# Designing a nanobody against an AlpA family phage regulatory protein

The target is an AlpA family phage regulatory protein from Janthinobacterium sp. FT14W.

Target sequence: MENKRMFKQKRHISTQTDYQSDELIFPQNETKKTTMPKHFQELIDAARENPNRGVLRAHPAAKKAGYAISTLWRDVKAGVFVKPIQISVRSVAWIEIEIDAILAAKTLMSRTNQKIDMKQFVELLSAPITHSDID

Starting nanobody, numbered sequentially along the chain: EVQLQASGGGLVQAGGSLRLSCAASRSLSDFEFAGWYRQAPGKQRELVASIAITDRTNYPDSVKGRFAISRDNAENTVYLQMNSLKPEDTAVYYCNTEDYDDEEFWGQGTQVTVSS

The two are predicted to dock like this:
């Protein structure tokens, strides 16, 4: 660990590091793929822990998201909406609770005037989460 | 009603290339699947290329590496680029689409003849 227990850091903290910060020669305040803000991470965790994994084909999925079908696919290709799963040789569908999580994130951003990296949100929502957070 | 118009067939010598076009009467975003099939006399119709709405493509081994399917959403057209053609590729080629209600639509065929 290396990290025993000094402190945990909570922060893991906010920042840091080794952490080169930005003053001085700390040219990297880069927080590129930093930790997702707590309330958004809670949305991801709730969706991933939810055992109700029903699916929606394209029409009901787009309707739930408030999209035309073409918009749904554009956002999937841009990485800001979850990819569907293959449910047959010719057909795909979306996991409904993953759509719900995206809508909750957009609602939170809009009503609290916050911005997050939606590509990162989608990646965390639809992929194994333990790899990206801790290691 | 959906109409698919296939074109671009013709006579070509072995080793040559052709590009088939399938123009749809509706937006390609209405279809979950598009594909090209071929049928030679006395043989069963077989898939030679497909493209899903996700852009995932699929090809049988007999044409893999020689054929490429693509689509142009602005022109509502699906293409089949056929390279390194062989006499065994001689067939009537048909385009096919399937919408989100699992309904299939077929174009009229276009003849491709590859001479040695």
């Amino acid at each position: 660990m290396e990290n025993k227990r000094m402190f945990k850091q909570k922060r893991h903290i906010s920042t840091q590091t080794d952490y080169q910060s930005d003053e001085l020669i700390f040219p990297q305040n880069e927080t590129k793929k930093t930790t997702m803000p707590k309330h958004f991470q809670e949305l991801i965790d709730a969706a991933r822990e939810n055992p109700n994994r029903g699916v929606l084909r394209a029409h009901p999925a787009a309707k739930k998201a408030g999209y035309a079908i073409s918009t749904l696919w554009r956002d999937v290709k841009a990485g800001v909406f979850v990819k569907p799963i293959q449910i047959s040789v010719r057909s795909v569908a979306w996991i409904e609770i993953e759509i719900d999580a995206i809508l909750a994130a957009k609602t939170l951003m809009s009503r609290t005037n916050q911005k997050i990296d939606m590509k990162q949100f989608v990646e965390l929502l639809s992929a194994p989460i333990t790899h990206s957070d801790i290691d | 009603e959906v109409q698919l118009q296939a074109s671009g067939g013709g006579l070509v010598q072995a080793g040559g290339s052709l590009r088939l076009s399938c123009a749809a009467s509706r937006s390609l975003s209405d279809f979950e699947f598009a594909g090209w099939y071929r049928q030679a006399p006395g043989k069963q119709r077989e898939l030679v290329a497909s493209i899903a709405i996700t852009d995932r493509t699929n090809y049988p081994d007999s044409v893999k590496g020689r054929f490429a399917i693509s689509r142009d959403n602005a022109e509502n057209t699906v293409y089949l680029q056929m390279n390194s053609l062989k006499p065994e590729d001689t067939a009537v080629y048909y385009c096919n689409t399937e919408d989100y209600d699992d309904e299939e639509f077929w174009g009229q065929g276009t003849q491709v003849t590859v001479s040695s």

Every structure and outcome here is a computer prediction, not a laboratory measurement.

## Design 1: T54N

Our model estimates that T54N diminishes binding. The change puts an amide in place of a small hydroxyl-bearing side chain in the binder's CDR2 loop. Neither version settles reliably on the target, so contacts can't explain the drop. We keep the starting sequence.

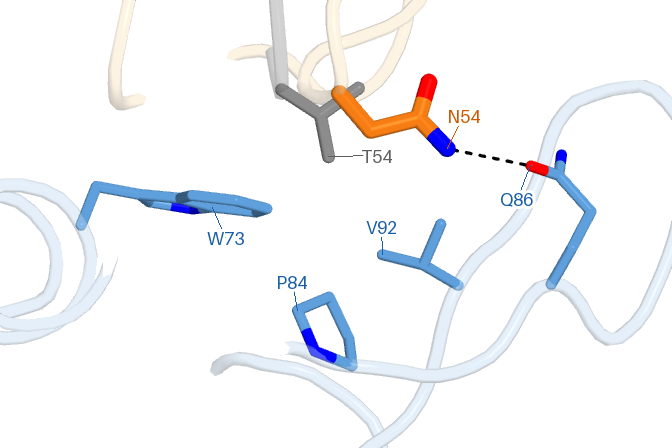
T54N near target W73, P84, Q86 and V92, with the old side chain gray, the new one orange and the target's residues blue. Throughout, dashed lines are the polar contacts of just the one model drawn; the text goes by what most predictions agree on, which may be fewer bonds.

## Design 2: I53Q and Y100L

Computationally, the binder carrying I53Q and Y100L binds less well than the starting design. CDR2 trades a hydrophobic residue for a polar one, and CDR3 loses an aromatic ring. The binder's placement remains uncertain, and we drop both changes.

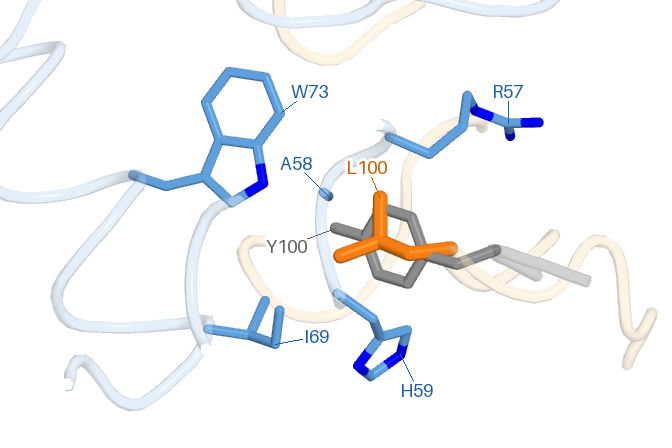
Y100L with target R57, A58, H59, I69 and W73.

## Design 3: T54R and D55E

Here's what T54R and D55E are predicted to do: they lower affinity. Together they add a positive charge to CDR2 and lengthen an acidic side chain. With no trustworthy complex to inspect, the cause is unclear. Neither is kept.

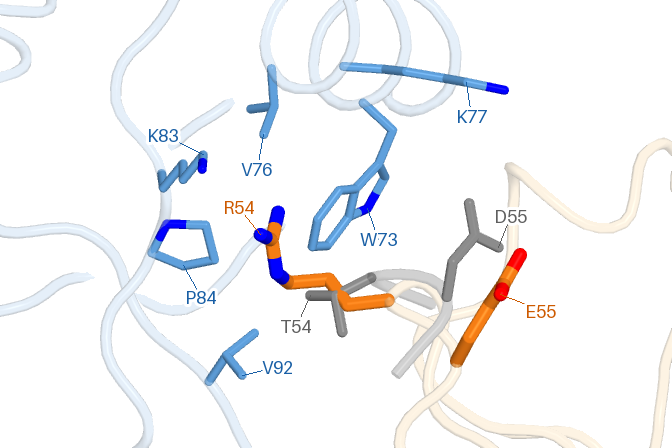
T54R and D55E near target W73, K77, K83 and P84.

## Design 4: I53S

Our model estimates that I53S leaves binding about where it was. Shrinking this CDR2 isoleucine to a polar serine still yields no well-defined complex, so the starting sequence remains the best design so far.

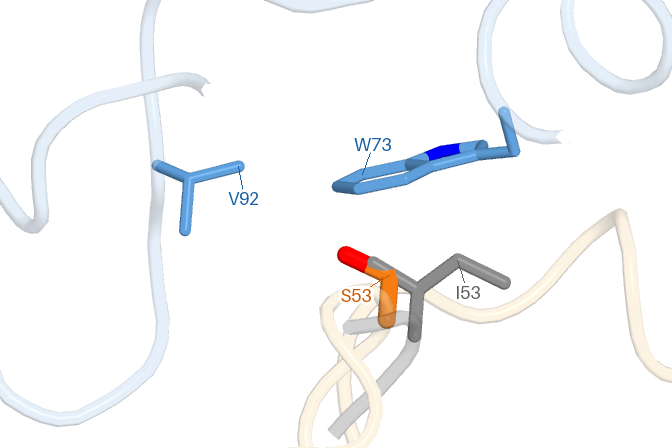
I53S beside target W73 and V92.

## Design 5: I53Q

Computationally, the binder with I53Q alone compares unfavorably with the starting design. This change may therefore account for some of the loss in design 2. Polarity alone seems an unlikely reason, since serine is tolerated here, but the docking is too uncertain to say more. We keep I53.

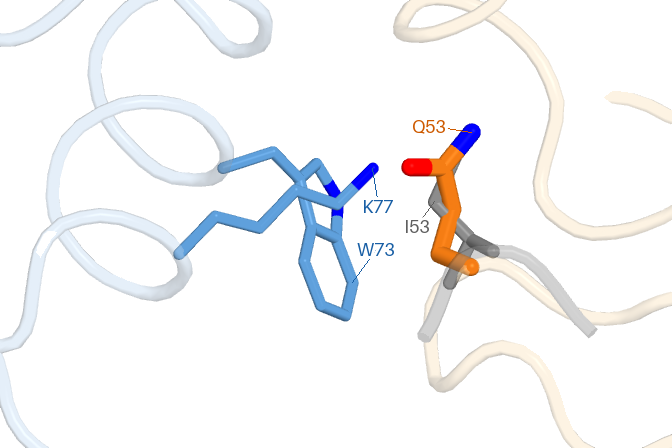
I53Q near target W73 and K77.

## Design 6: F33A and E98K

Here's what F33A and E98K do in the prediction: they raise affinity sharply. The binder now has a credible position on the target. In CDR1, its small A33 rests against target R90. In CDR3, its K98 lies along R90 and hydrogen-bonds to that residue's backbone and to target S91.

Lysine is a surprising fit, because it also comes close to the positively charged target R57. Its reach and hydrogen bonding may outweigh the repulsion, though this design can't separate the two changes. Both carry forward.

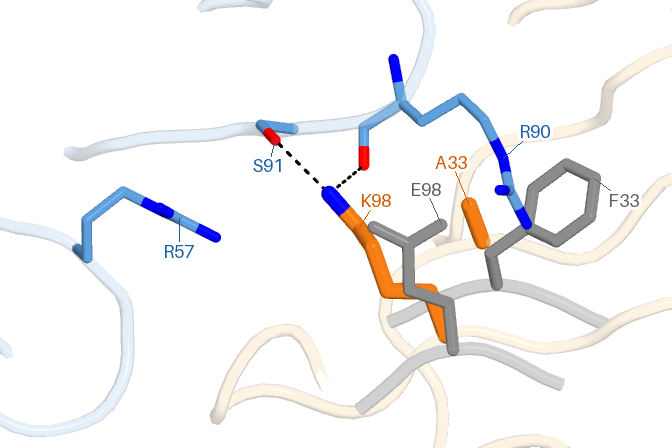
E98K and F33A with target R57, R90 and S91.

## Design 7: A52Y and N96E

Our model estimates that A52Y and N96E greatly diminish binding. Beforehand, the binder's A52 in CDR2 just grazes target Q86, and its N96 in CDR3 hydrogen-bonds to target R90. Afterward, the model can no longer place the binder reliably.

Tyrosine may be too bulky, or glutamate may disturb the fit around R90 despite its complementary charge. We discard both.

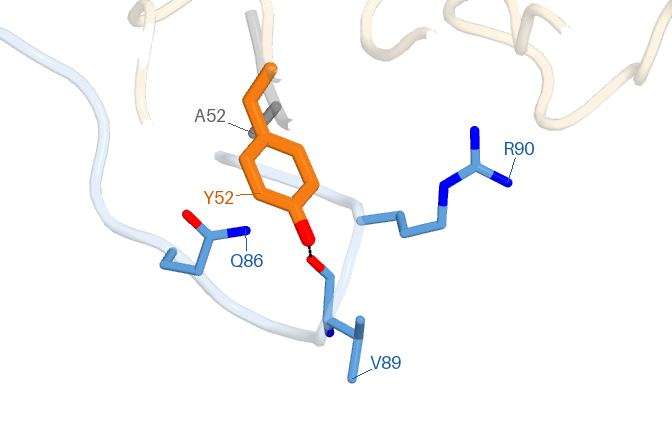
A52Y near target Q86, V89 and R90.

## Design 8: A52L

Computationally, the binder carrying A52L binds more favorably than the best design so far. Where alanine hardly reaches target Q86, leucine nestles against Q86, R90, S91 and V92, probably filling space that was empty.

Nearby, binder S50 gains a hydrogen bond to the backbone of target V89, while binder T54 gives up its hydrogen bond to Q86 and leans on target P84. A52L carries forward.

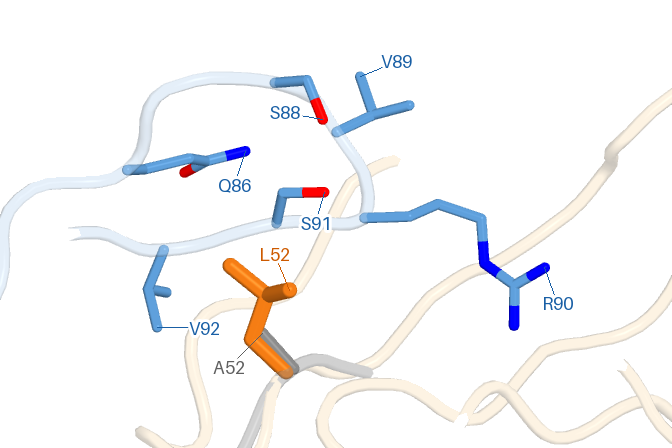
A52L among target Q86, V89, R90, S91 and V92.

## Design 9: R56A and T97I

Here's what R56A and T97I are expected to do: they raise affinity. In CDR2, R56 lies against target Q86 and hydrogen-bonds to it, whereas alanine only brushes it. In CDR3, position 97 makes just a glancing contact with target R90 as either residue.

The gain in contacts comes at binder N58, which now hydrogen-bonds to Q86 and the backbone of target V89. Removing the arginine may give N58 room, but T97I could contribute too. Both join the best design so far.

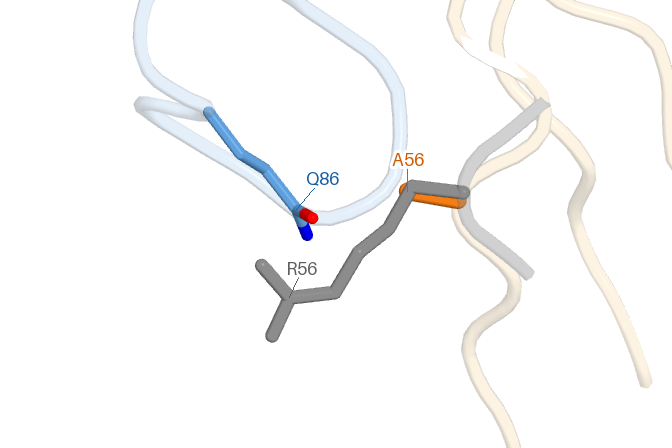
R56A beside target Q86.

## Design 10: L52I and D101E

Our model estimates that L52I and D101E weaken binding. Isoleucine, which branches closer to the backbone than leucine, still meets target Q86 and R90 but loses S91 and V92. In CDR3, lengthening D101 to glutamate breaks its hydrogen bond to target H59.

Binder S50 and N58 also lose their hydrogen bonds to the V89 backbone, and N58 its bond to Q86. Both changes preserve side-chain chemistry, so shape is the likely problem. Neither stays.

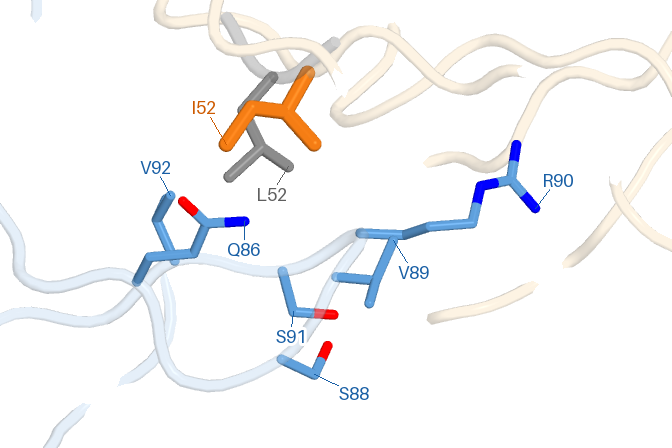
L52I among target Q86, V89, R90, S91 and V92.

## Design 11: A33F

Computationally, the binder carrying A33F binds comparably to the best design so far. The restored phenylalanine reaches target V89 as well as R90. In exchange, binder S50 loses its bond to the V89 backbone, and binder L52 pulls away from S91 and V92.

These effects may cancel. The result also suggests that E98K drove most of the gain in design 6, although other positions have changed since. We keep A33.

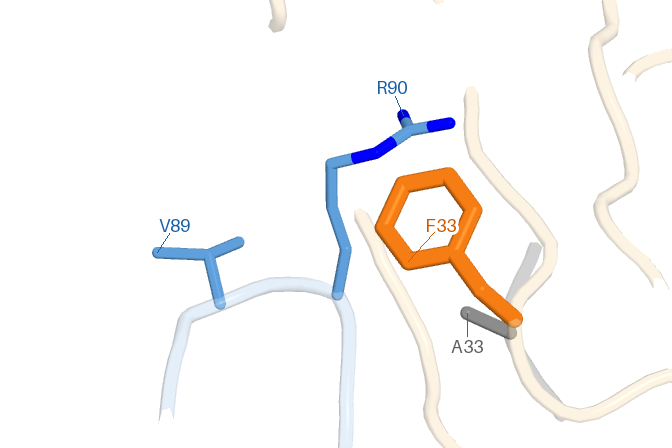
A33F with target V89 and R90.

## Design 12: A33F and A34M

Here's what A33F and A34M do to predicted affinity: they leave it roughly unchanged. F33 makes the same trade as before. Next to it in CDR1, A34 only skims target R90, and methionine finds no consistent partner. Binder E32 gains contact with target V92, but A34M adds no evident benefit, and we adopt neither change.

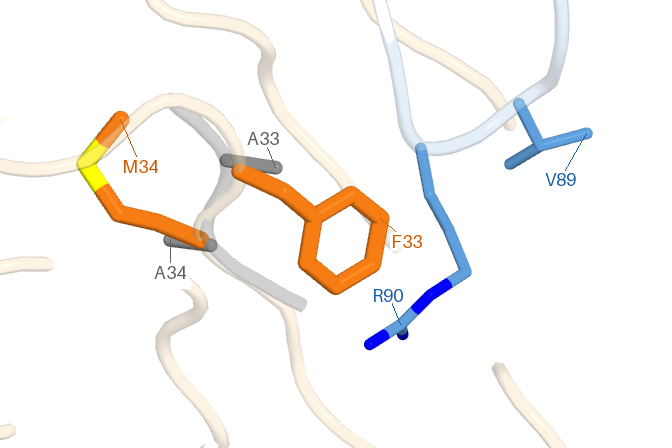
A33F and A34M near target V89 and R90.

## Design 13: I53S and T54V

Our model estimates that I53S and T54V reduce binding. Both CDR2 positions still touch target W73, and position 54 still meets P84. Elsewhere, binder E32 picks up target V92 while L52 loses S91.

The contacts explain little. Serine may cover less of the tryptophan, or threonine's hydroxyl may matter. The earlier neutral result for I53S can't settle this, since that binder had no defined placement. I53 and T54 stay.

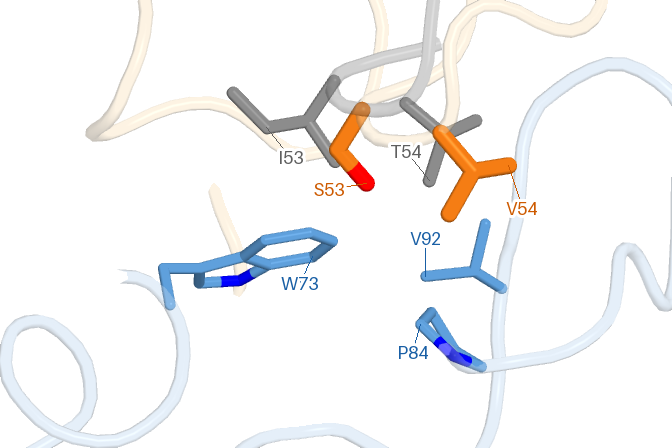
T54V and I53S with target W73, P84 and V92.

## Design 14: D102I

Computationally, the binder carrying D102I binds far less well than the best design so far. The CDR3 aspartate forms a salt bridge with target R57, while isoleucine makes no lasting contact with the target. Binder L52 also slips off S91.

The lost charge pair is the likely cause, especially as D102 may offset the repulsion between binder K98 and R57. We keep the aspartate.

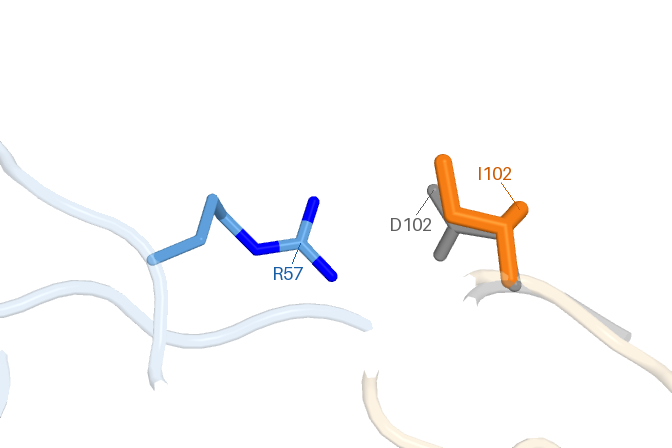
D102I beside target R57.

## Design 15: D102Y

Here's what D102Y is predicted to do: it lowers affinity steeply. Tyrosine does engage target R57, lying against it and forming a hydrogen bond, but the salt bridge is gone. Binder L52 also loses S91 and V92, and N58 loses its bond to Q86.

With both uncharged replacements faring so poorly, the negative charge appears to be what counts. D102 stays.

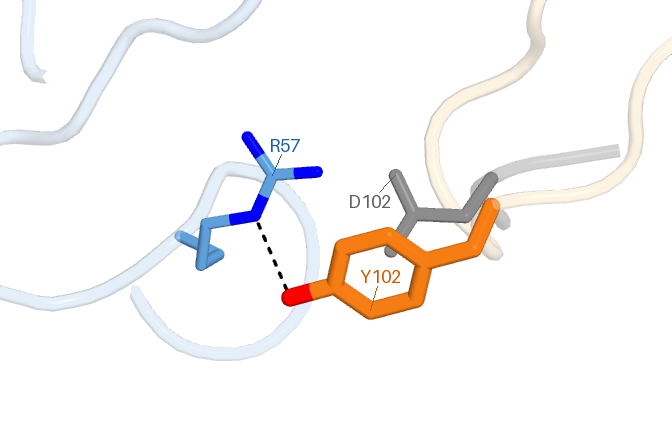
D102Y beside target R57.

## Design 16: K98Q and Y100K

Our model estimates that K98Q and Y100K greatly diminish binding. Glutamine removes the like-charge pairing with target R57, but it hardly reaches R90 and loses the hydrogen bonds to the R90 backbone and S91.

Binder Y100 sits against target A58, I69 and W73 and hydrogen-bonds to W73. Lysine retains only nonpolar contact with W73, and probably suits this hydrophobic patch poorly. Either loss could be costly, and we discard both changes.

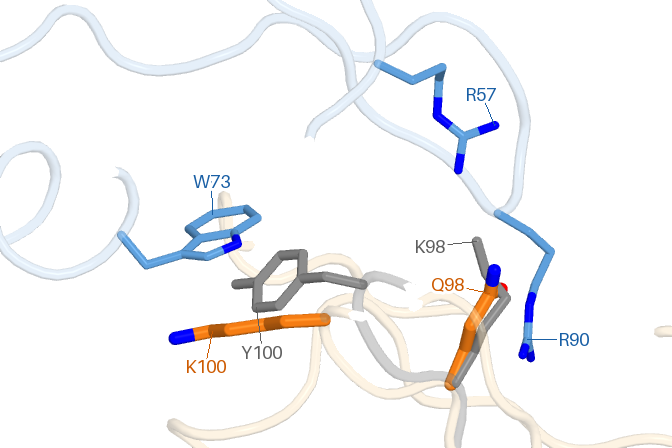
Y100K and K98Q with target R57, W73 and R90, with the old binder overlaid on the new pose.

## Design 17: A34V and S50K

Computationally, the binder carrying A34V and S50K binds much less favorably than the best design so far. Originally, binder A34 grazes target R90, while S50 in CDR2 tucks against R90 and hydrogen-bonds to the V89 backbone. With the changes, no dependable complex forms in the model.

A long, positive lysine could crowd and repel R90, though valine may share the blame. Neither is kept.

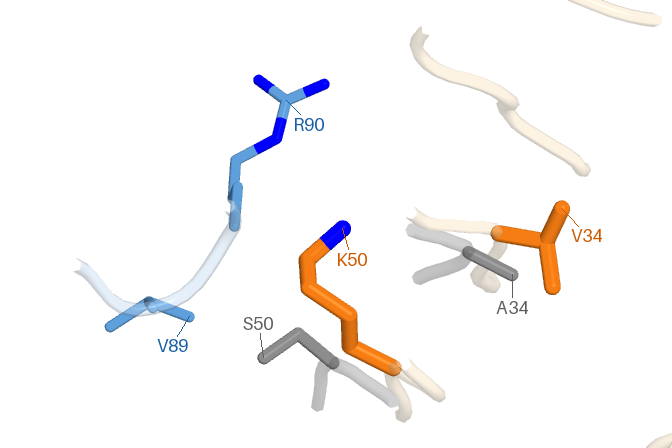
S50K and A34V near target V89 and R90.

## Design 18: L52T and Y100F

Here's what L52T and Y100F do in our model: they lower affinity. Threonine keeps contact with target Q86, R90 and V92 and adds a hydrogen bond to Q86, but loses S91. Binder N58 loses its bonds to Q86 and the V89 backbone, as it did in the design with I52.

Phenylalanine still covers target A58, I69 and W73 but lacks the hydroxyl that bonds to W73. Either change could explain the decline, and we keep neither.

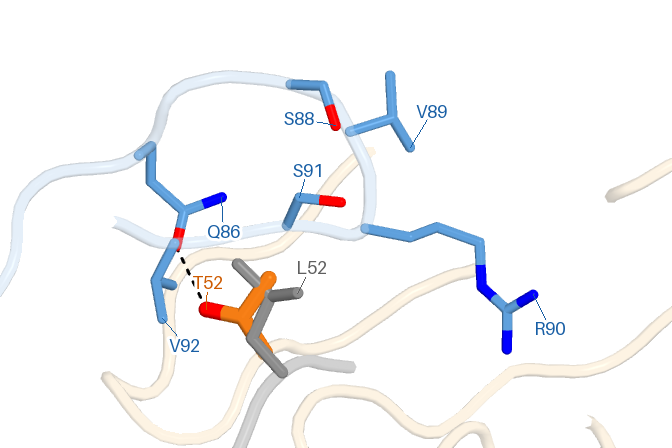
L52T among target Q86, V89, R90, S91 and V92.

## The final design

The best overall is design 9, which carries F33A, A52L, R56A, T97I and E98K. It has a confidently modelled interface and is predicted to bind far better than the starting nanobody.

Final sequence: EVQLQASGGGLVQAGGSLRLSCAASRSLSDFEAAGWYRQAPGKQRELVASILITDATNYPDSVKGRFAISRDNAENTVYLQMNSLKPEDTAVYYCNIKDYDDEEFWGQGTQVTVSS

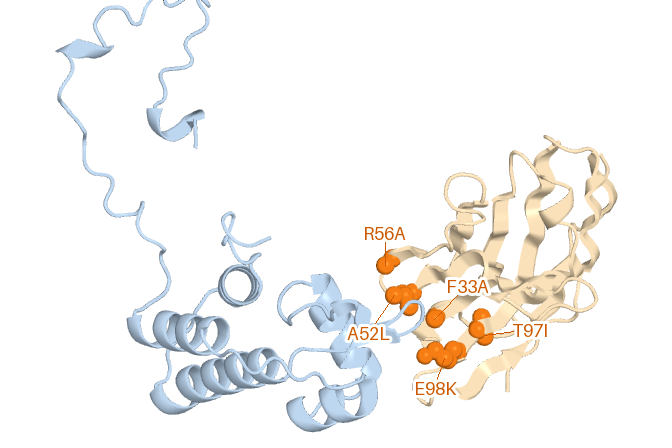
The final complex, with the target pale blue, the binder pale orange and the side chains that differ from the start as orange spheres.

## What this target wants from a binder

The predictions favor a binder that surrounds target R90, a loop residue. Binder A33, S50, L52 and K98 lie against it, framework Y37 and CDR3 N96 hydrogen-bond to it, and E104 forms a salt bridge. Lysine is favored at 98, where it bonds to the R90 backbone and S91. Position 33 accepts alanine or phenylalanine.

At target R57, the predictions favor negative charge. Binder E32 and D102 both form salt bridges there, and neither uncharged residue tried at 102 can stand in.

Along target Q86 to V92, the favored arrangement is leucine at 52, serine at 50 and an N58 free to hydrogen-bond, with A56 and I97 adopted as a pair. Around target W73, it is tyrosine at 100, supported by I53 and T54, with D101 bonding to nearby target H59.

Above all, the predictions argue against removing the charge at 102. From paired changes, they more tentatively discourage lysine at 50 or 100, glutamate at 96 or 101, glutamine at 98, and tyrosine, isoleucine or threonine at 52.